A binder for this lipocalin-like domain-containing protein from Chryseobacterium has to meet several kinds of chemistry at once. The site consists of β-strands bearing aliphatic, aromatic and charged side chains, next to a largely polar loop. Covering nonpolar groups releases water favorably, but any polar group covered along with them needs a new partner.

The target sequence is: MKKIIIASAISILSLSTLSSCSSSDDTPIEQNKFEDSQYIKSQMIGHWEFWGHKSPGYWVYNGDVDKSTFDFDNDSNYQSKNAMGQIQKGTYIIIGATKTDNPVLYLSYKEGDKTKMRTIYLKELDGNKAVIYESGFDVRYDKK

The starting binder, a nanobody (VHH), is: EVQLVESGGGLVQAGGSLRLSCVASGIGSLSKLNAWYRQPPGNERDWVATIYSSIKLYADSVKGRFTVSRDNAKNTLYLQMNSLEPEDTATYYCWDIRRQIWGQGTLVTVSS

This is the structural model for those sequences.
């Protein structure tokens, strides 16, 4: 599972023109698509199912027992379902990465007449896999 | 390491105003995603307001009375509180969302 690395780490894009200079070596800004909140949103839209959590040194699958989900739509609405099957609905904002900080999914929902906030750190996003942290430990969701 | 220091709390009559400040000290600037929370006596912390870039979000109980703002040059987060009510009595905390750090809090007491 790859992390969303916010370090100044740079992927050298391989272009066939490396012989002329480092111009084929795209800047970190282009490779830091995760600074672009609209790019992250485009990747997050859809249905996500819990896969498991991180233990020291390895990942533990638990998707047969924990049926938690997230759904994100293009109108900035989300729905989550926890392991107990309880549904939570609200809205979300995506805050892109910085050089030092992972992206954040910032969720809001109503509990009675109060607005509650959830902060979810997006640690990895790789195709149909996401690693997030909200509390406790890192968890993996897969897009279905 | 970055520390957040709130100030501007105090005793105020109902209907009055206060402006709270939160200054980030140490290395680095206040991040762009900041929030104010408050903890009434004997209760949990409740969300009050969030600022991200030009976006400002408010709890229903403070909409129209409170304004969050940020002065990047001074590395300072503000909460302007107008039309204060006794139910606004709480310790107010600033929260740097990205760094996951709280300030020490500043007490606001609103007398009737």
């Amino acid at each position: 599972m790859k992390k969303i690395i916010i370090a100044s780490a740079i992927s050298i894009l391989s272009l066939s023109t490396l012989s002329s200079c480092s111009s084929s070596d795209d800047t970190p800004i282009e490779q830091n698509k995760f600074e672009d909140s609209q790019y992250i949103k485009s990747q997050m839209i859809g249905h996500w199912e819990f896969w498991g959590h991180k233990s020291p040194g390895y990942w533990v699958y638990n998707g047969d027992v924990d049926k938690s989900t997230f759904d994100f739509d293009n109108d900035s609405n989300y729905q989550s379902k926890n392991a107990m099957g309880q549904i939570q609905k609200g809205t979300y904002i995506i805050i892109g990465a910085t050089k030092t900080d992972n992206p954040v999914l910032y969720l809001s929902y109503k509990e009675g007449d109060k607005t509650k906030m959830r902060t979810i750190y997006l640690k990895e996003l790789d195709g149909n896999k996401a690693v997030i942290y909200e509390s406790g430990f890192d968890v993996r969701y897969d897009k279905k | 390491e970055v520390q957040l220091v709130e100030s501007g709390g105090g005793l105020v009559q109902a209907g009055g105003s206060l402006r709270l400040s939160c200054v980030a000290s140490g290395i680095g600037s206040l991040s762009k995603l900041n929030a104010w929370y408050r903890q009434p006596p004997g209760n949990e912390r409740d969300w009050v307001a969030t600022i991200y870039s030009s976006i400002k979000l408010y709890a229903d109980s403070v909409k129209g009375r409170f304004t969050v703002s940020r002065d990047n040059a001074k590395n300072t987060l503000y909460l302007q509180m107008n039309s204060l009510e006794p139910e606004d009595t709480a310790t107010y905390y600033c929260w740097d969302i990205r760094r996951q750090i709280w300030g020490q809090g500043t007490l606001v007491t609103v007398s009737s």

Residues are numbered sequentially along each chain, not by an antibody scheme. No binder described here has been made or assayed; all structures and binding effects are computed. Each variant carries one change to the binder and is compared with the reference, the best design up to that point.

## Variant 1: Thr50 to Leu

Thr50, in the binder's CDR2, lies against the target's Tyr106 and hydrogen-bonds to it. Changing it to Leu is predicted to be strongly deleterious, and the starting design remains the reference. The variant cannot be placed reliably on the target. Leucine is bulkier and has no hydroxyl, and either difference could disturb the fit to the tyrosine.

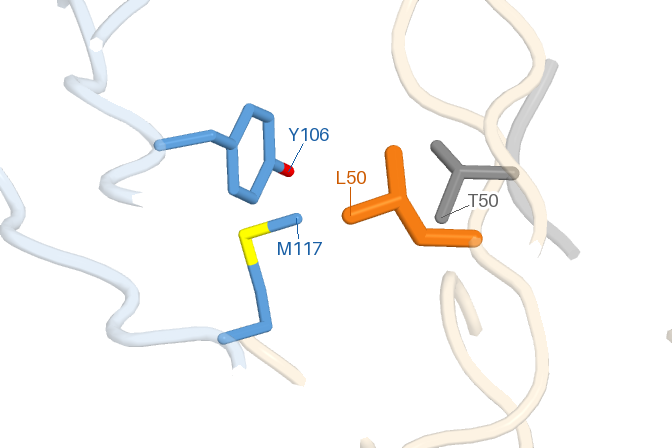
Thr50 to Leu near Tyr106 and Met117, with the old side chain in gray, the new one in orange and target residues in blue. Here and below, any dashes link polar atoms that lie close in one sampled model; the text follows the consensus of the predictions, so the two can differ.

## Variant 2: Leu33 to Val

In CDR1, Leu33 rests on the target's Ile95. Shortening it to Val is predicted to be neutral, so the reference stands. Valine still reaches Ile95, which suggests that a smaller hydrocarbon suffices for this contact.

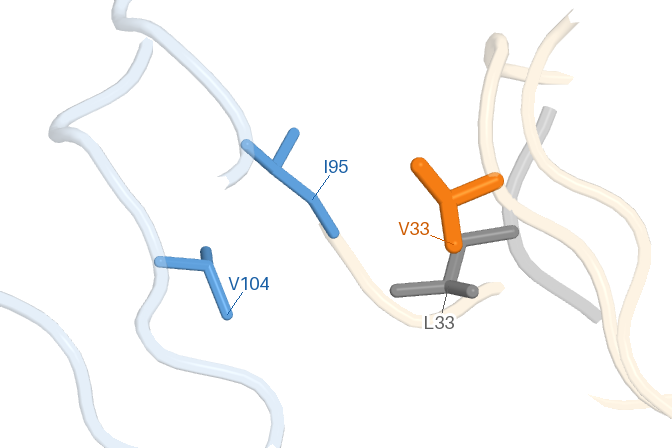
Leu33 to Val, with the target's Ile95 and Val104.

## Variant 3: Leu33 to Asp

The same leucine, in contact with the target's Ile95, is changed to Asp. This variant is a far poorer predicted binder and is discarded. No dependable pose emerges, probably because a carboxylate beside isoleucine would give up its water without gaining a polar partner.

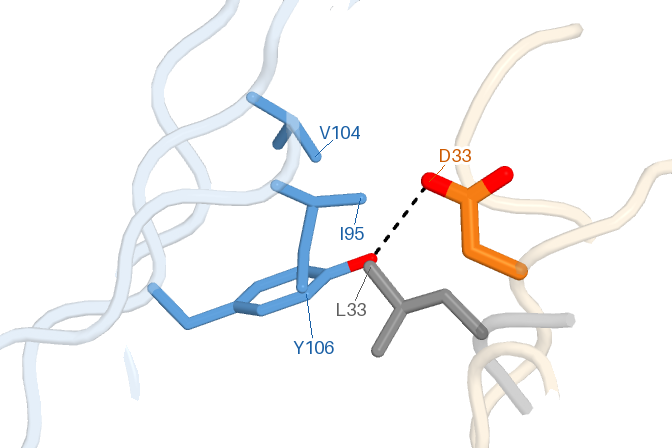
Leu33 to Asp, with the target's Ile95, Val104 and Tyr106.

## Variant 4: Gln100 to Tyr

Gln100, in CDR3, both touches and hydrogen-bonds to the target's Tyr121. A change to Tyr is predicted to be deleterious and is not kept. The binding geometry becomes uncertain. Although two aromatic rings can pack well together, a rigid ring may adapt to this spot less readily than a flexible chain.

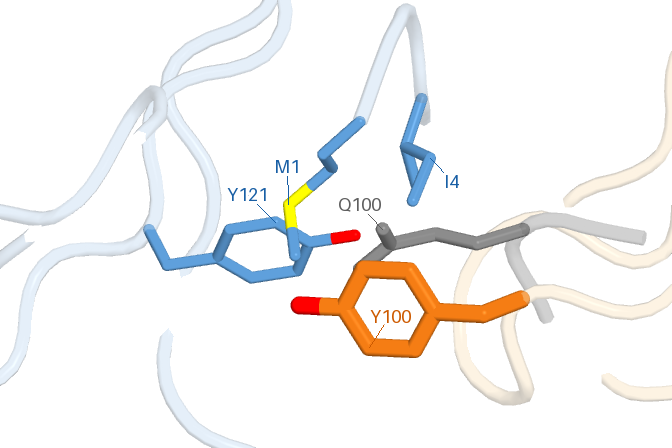
Gln100 to Tyr, with the target's Met1, Ile4 and Tyr121.

## Variant 5: Leu33 to Ile

Leu33, which contacts the target's Ile95, is replaced by its isomer Ile. Predicted binding is essentially unchanged, and leucine stays. The contact with Ile95 persists, so the branching of the side chain appears to matter little here.

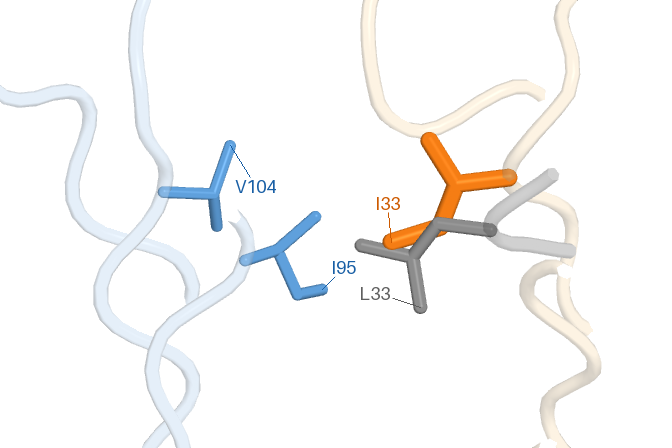
Leu33 to Ile beside the target's Ile95 and Val104.

## Variant 6: Leu33 to Phe

Here Phe takes the place of Leu33 against the target's Ile95. The result is a better predicted binder, which becomes the reference. The ring retains Ile95 and also reaches the target's Val104 and Tyr106. Covering more of this nonpolar patch is the likely source of the gain.

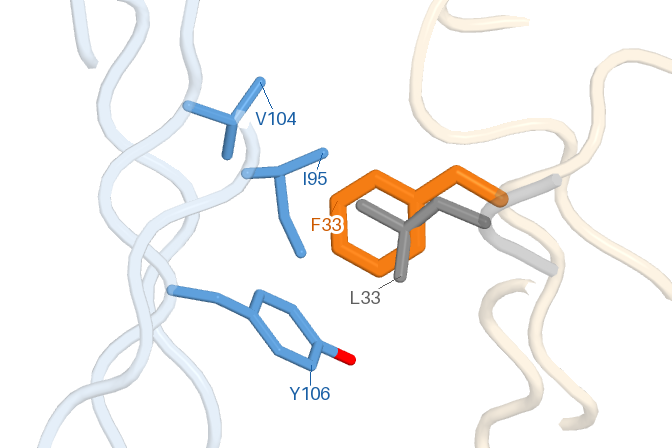
Leu33 to Phe beside the target's Ile95, Val104 and Tyr106.

## Variant 7: Leu57 to Arg

Leu57, in CDR2, also leans on the target's Tyr106. Changing it to Arg is predicted to be strongly deleterious, and the Phe33 reference is retained. The modelled complex is too uncertain to yield contacts. Arginine can stack on aromatic rings, but its length and charge are probably ill suited to a place filled by a compact hydrocarbon.

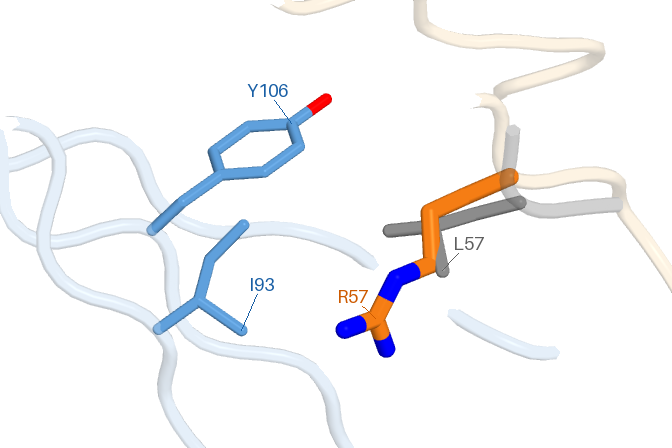
Leu57 to Arg, with the target's Ile93 and Tyr106.

## Variant 8: Thr50 to Val

Thr50, the hydrogen-bond partner of the target's Tyr106, is changed to Val. The variant is a much poorer predicted binder and is set aside. It has no well-defined position on the target. Valine has nearly the shape of threonine, with a methyl in place of the hydroxyl, so the loss points to the hydroxyl itself.

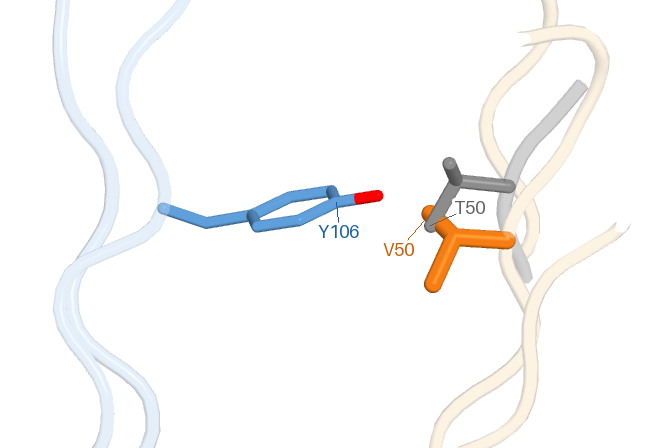
Thr50 to Val, with the target's Tyr106.

## Variant 9: Gln100 to Arg

In the present reference, Gln100 lies on the target's Tyr121 without the earlier hydrogen bond. Its change to Arg is predicted to be beneficial and is carried forward with Phe33. Arginine touches the same tyrosine, so the contacts alone do not explain the gain. A cation–π attraction between its flexibly tethered guanidinium and the ring is one possibility.

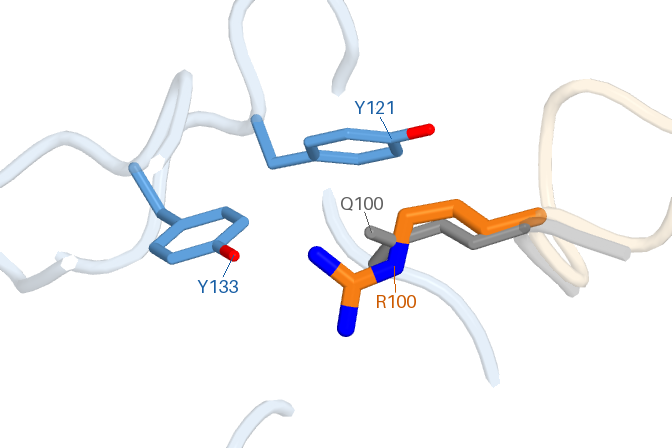
Gln100 to Arg near the target's Tyr121 and Tyr133.

## Variant 10: Lys56 to Leu

Lys56, in CDR2, has no lasting contact with the target. Replacing it with Leu is predicted to be neutral, and the reference is unaltered. Leucine makes no persistent contact either, as expected for a side chain outside the interface.

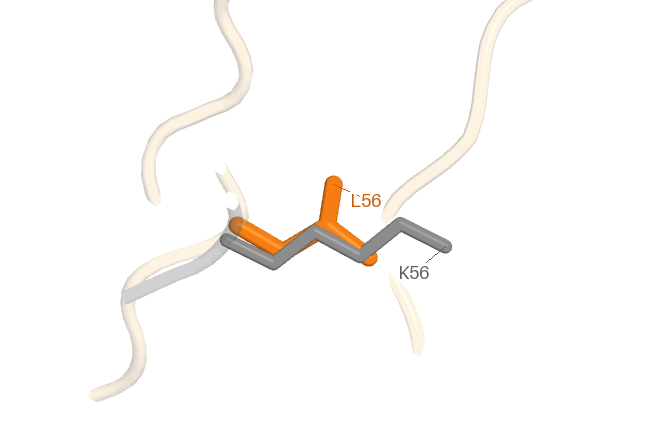
Lys56 to Leu, with no target residue close enough to be drawn.

## Variant 11: Lys32 to Asp

Lys32, in CDR1, does not consistently touch the target, and changing it to Asp reverses its charge. This variant is a better predicted binder and becomes the reference, retaining Phe33 and Arg100. The aspartate only grazes Thr98 in the target's loop, too little to explain the improvement. Altered electrostatics or a shift in CDR1 conformation may contribute.

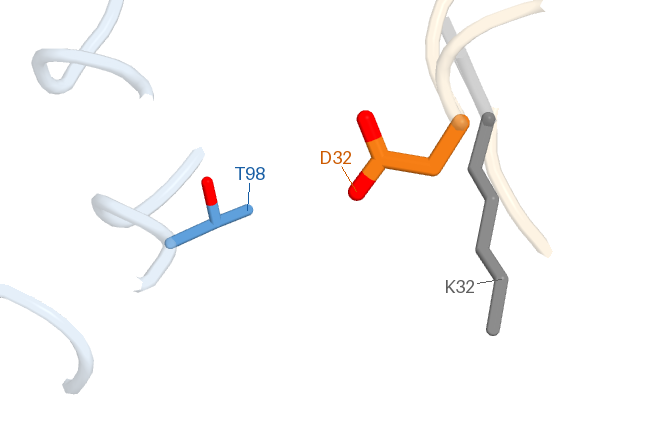
Lys32 to Asp near the target's Thr98.

## Variant 12: Lys56 to Leu

With Asp32 in place, Lys56, still without a regular target partner, is again changed to Leu. The predicted effect is neutral, and lysine is kept. Leu56 stays clear of the target. The neighboring binder residue Ile55 now meets the target's Ile93, with no evident benefit.

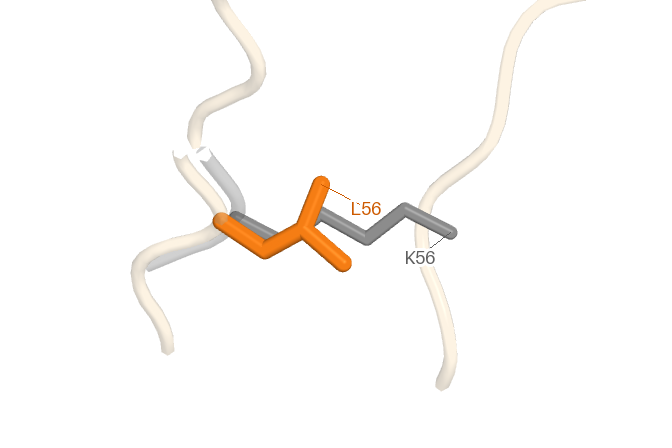
Lys56 to Leu in the Asp32 background, with no target residue within drawing range.

## Variant 13: Thr50 to Asn

Thr50, packed against and hydrogen-bonded to the target's Tyr106, is changed to Asn. The change is predicted to be strongly deleterious and is rejected. Asparagine preserves both interactions, and the binder's Asp46 gains a salt bridge to the target's Lys116, but Phe33 loses touch with the target's Val104. The larger amide may displace the binder slightly, implying that a hydrogen bond is insufficient without threonine's shape.

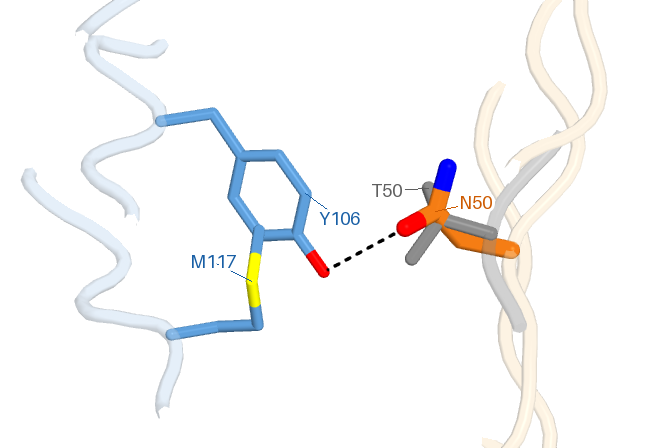
Thr50 to Asn, with the target's Tyr106 and Met117.

## Variant 14: Arg98 to Ile

Arg98, in CDR3, hydrogen-bonds to the backbone of Gly96 and Asn102 in the target's loop and lies against its Asp101. Changing it to Ile gives a far poorer predicted binder, so arginine stays. Only the contact with Asp101 survives. Isoleucine has no side-chain donors, and the lost backbone hydrogen bonds probably account for the penalty.

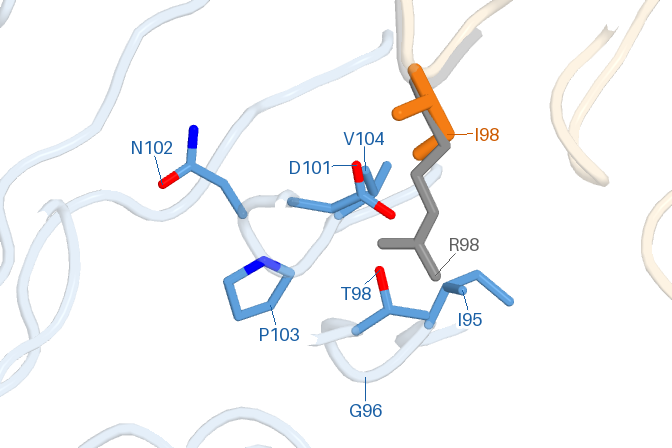
Arg98 to Ile at the target loop containing Gly96, Asp101 and Asn102.

## Variant 15: Phe33 to Leu

Phe33, which spans the target's Ile95, Val104 and Tyr106, is returned to Leu. The reversion is predicted to be neutral, and the reference keeps Phe33. Leucine misses Tyr106 but now reaches Val104 as well as Ile95. The ring's earlier advantage thus seems to depend on context, since it is not apparent with Asp32 and Arg100 present.

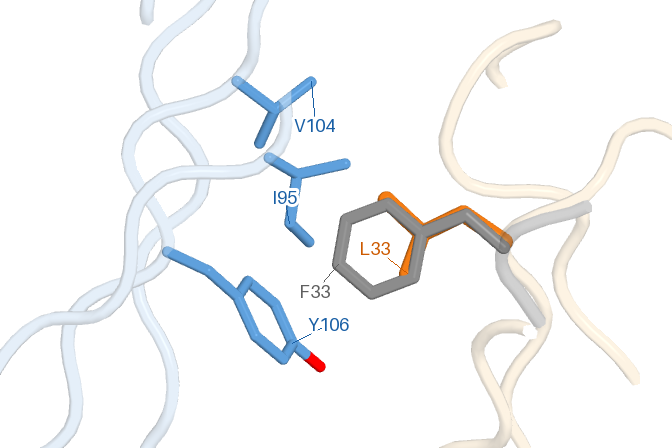
Phe33 to Leu, with the target's Ile95, Val104 and Tyr106.

## Variant 16: Thr50 to Leu

Thr50 is changed to Leu in the current reference, where it still contacts and hydrogen-bonds to the target's Tyr106. This is predicted to be strongly deleterious, and threonine is retained. Leucine touches the tyrosine but cannot hydrogen-bond to it, and the binder's Tyr37 takes over that role. The substitute bond apparently does not make up for the small, polar threonine.

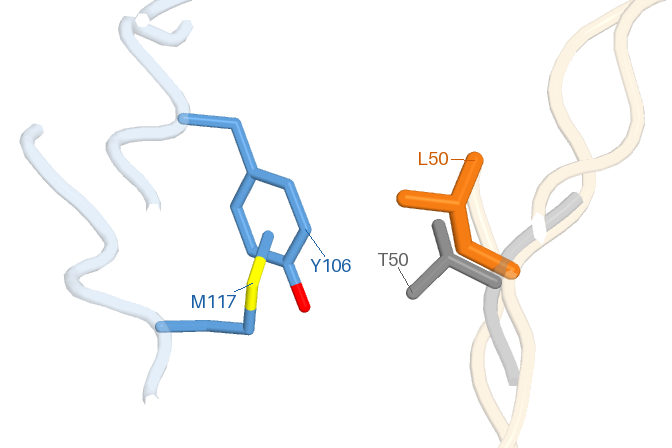
Thr50 to Leu in the Asp32 background, near the target's Tyr106 and Met117.

## Variant 17: Phe33 to Trp

Phe33, seated on the target's Ile95, Val104 and Tyr106, is enlarged to Trp. A much poorer predicted binder results, leaving the reference as it was. Tryptophan touches the same residues, so the contacts do not account for the loss. The indole may simply be too large to fit without strain.

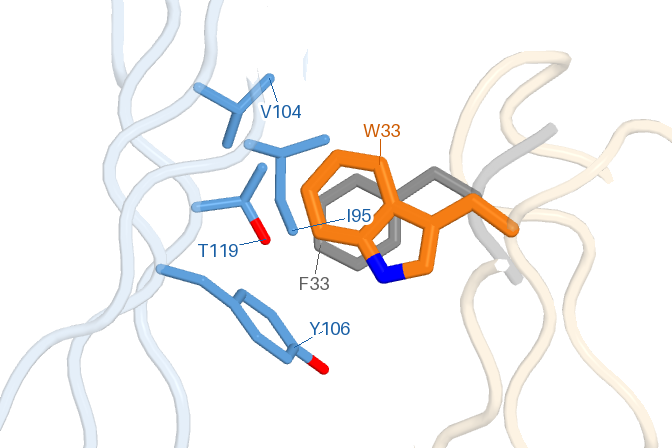
Phe33 to Trp among the target's Ile95, Val104, Tyr106 and Thr119.

## Variant 18: Arg100 to Leu

Arg100, which in this reference lies against the target's Tyr121 and Tyr133, is changed to Leu. The change is predicted to be deleterious and is not adopted. Leucine keeps Tyr121 but falls short of Tyr133. Together with the Gln and Tyr results, this suggests a preference for a long, flexible, cationic side chain.

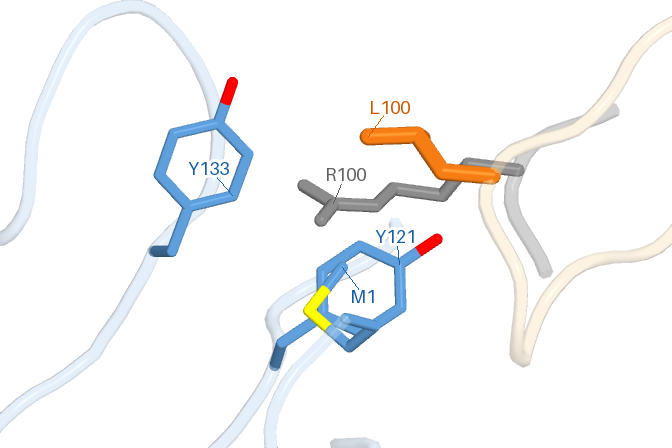
Arg100 to Leu, with the target's Met1, Tyr121 and Tyr133.

## The final design and the requirements of the site

The best design overall is variant 11, which combines Leu33 to Phe, Gln100 to Arg and Lys32 to Asp. It is a far better predicted binder than the starting design, and its interface is modelled with confidence.

Its sequence is: EVQLVESGGGLVQAGGSLRLSCVASGIGSLSDFNAWYRQPPGNERDWVATIYSSIKLYADSVKGRFTVSRDNAKNTLYLQMNSLEPEDTATYYCWDIRRRIWGQGTLVTVSS

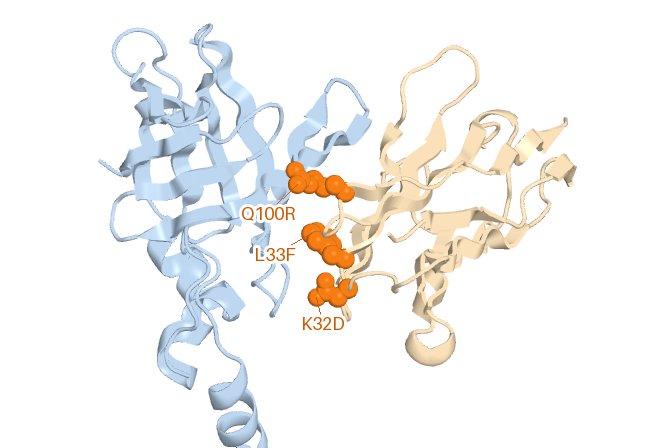
The final complex, with the target in pale blue, the binder in pale orange and the side chains that differ from the start as orange spheres.

The predictions favor an interface built around the target's Tyr106, met by the binder's Thr50, Leu57, Ile97 and Phe33. The framework adds Trp47 against the target's Thr115 and Met117, and salt bridges from Glu44, Asp46 and Asp60 to the target's Lys116, Lys114 and Lys110, respectively. Neither the framework nor Ile97 was varied, so their contributions are untested.

Among the binder positions explored, the predictions favor threonine at 50, apparently for both its hydroxyl and its compact shape, and leucine over arginine at 57. Position 33 calls for a moderately sized hydrophobic residue facing the target's Ile95 and Val104, such as Phe or Leu. Arginine is preferred at 98, where it bonds to the target's loop backbone, and at 100, beside the target's Tyr121 and Tyr133. Asp is favored over Lys at 32 for unclear reasons, while 56 accepts Lys or Leu. The changes to avoid are Asp or Trp at 33, Leu, Val or Asn at 50, Arg at 57, and the exchange of either interface arginine for a hydrocarbon side chain.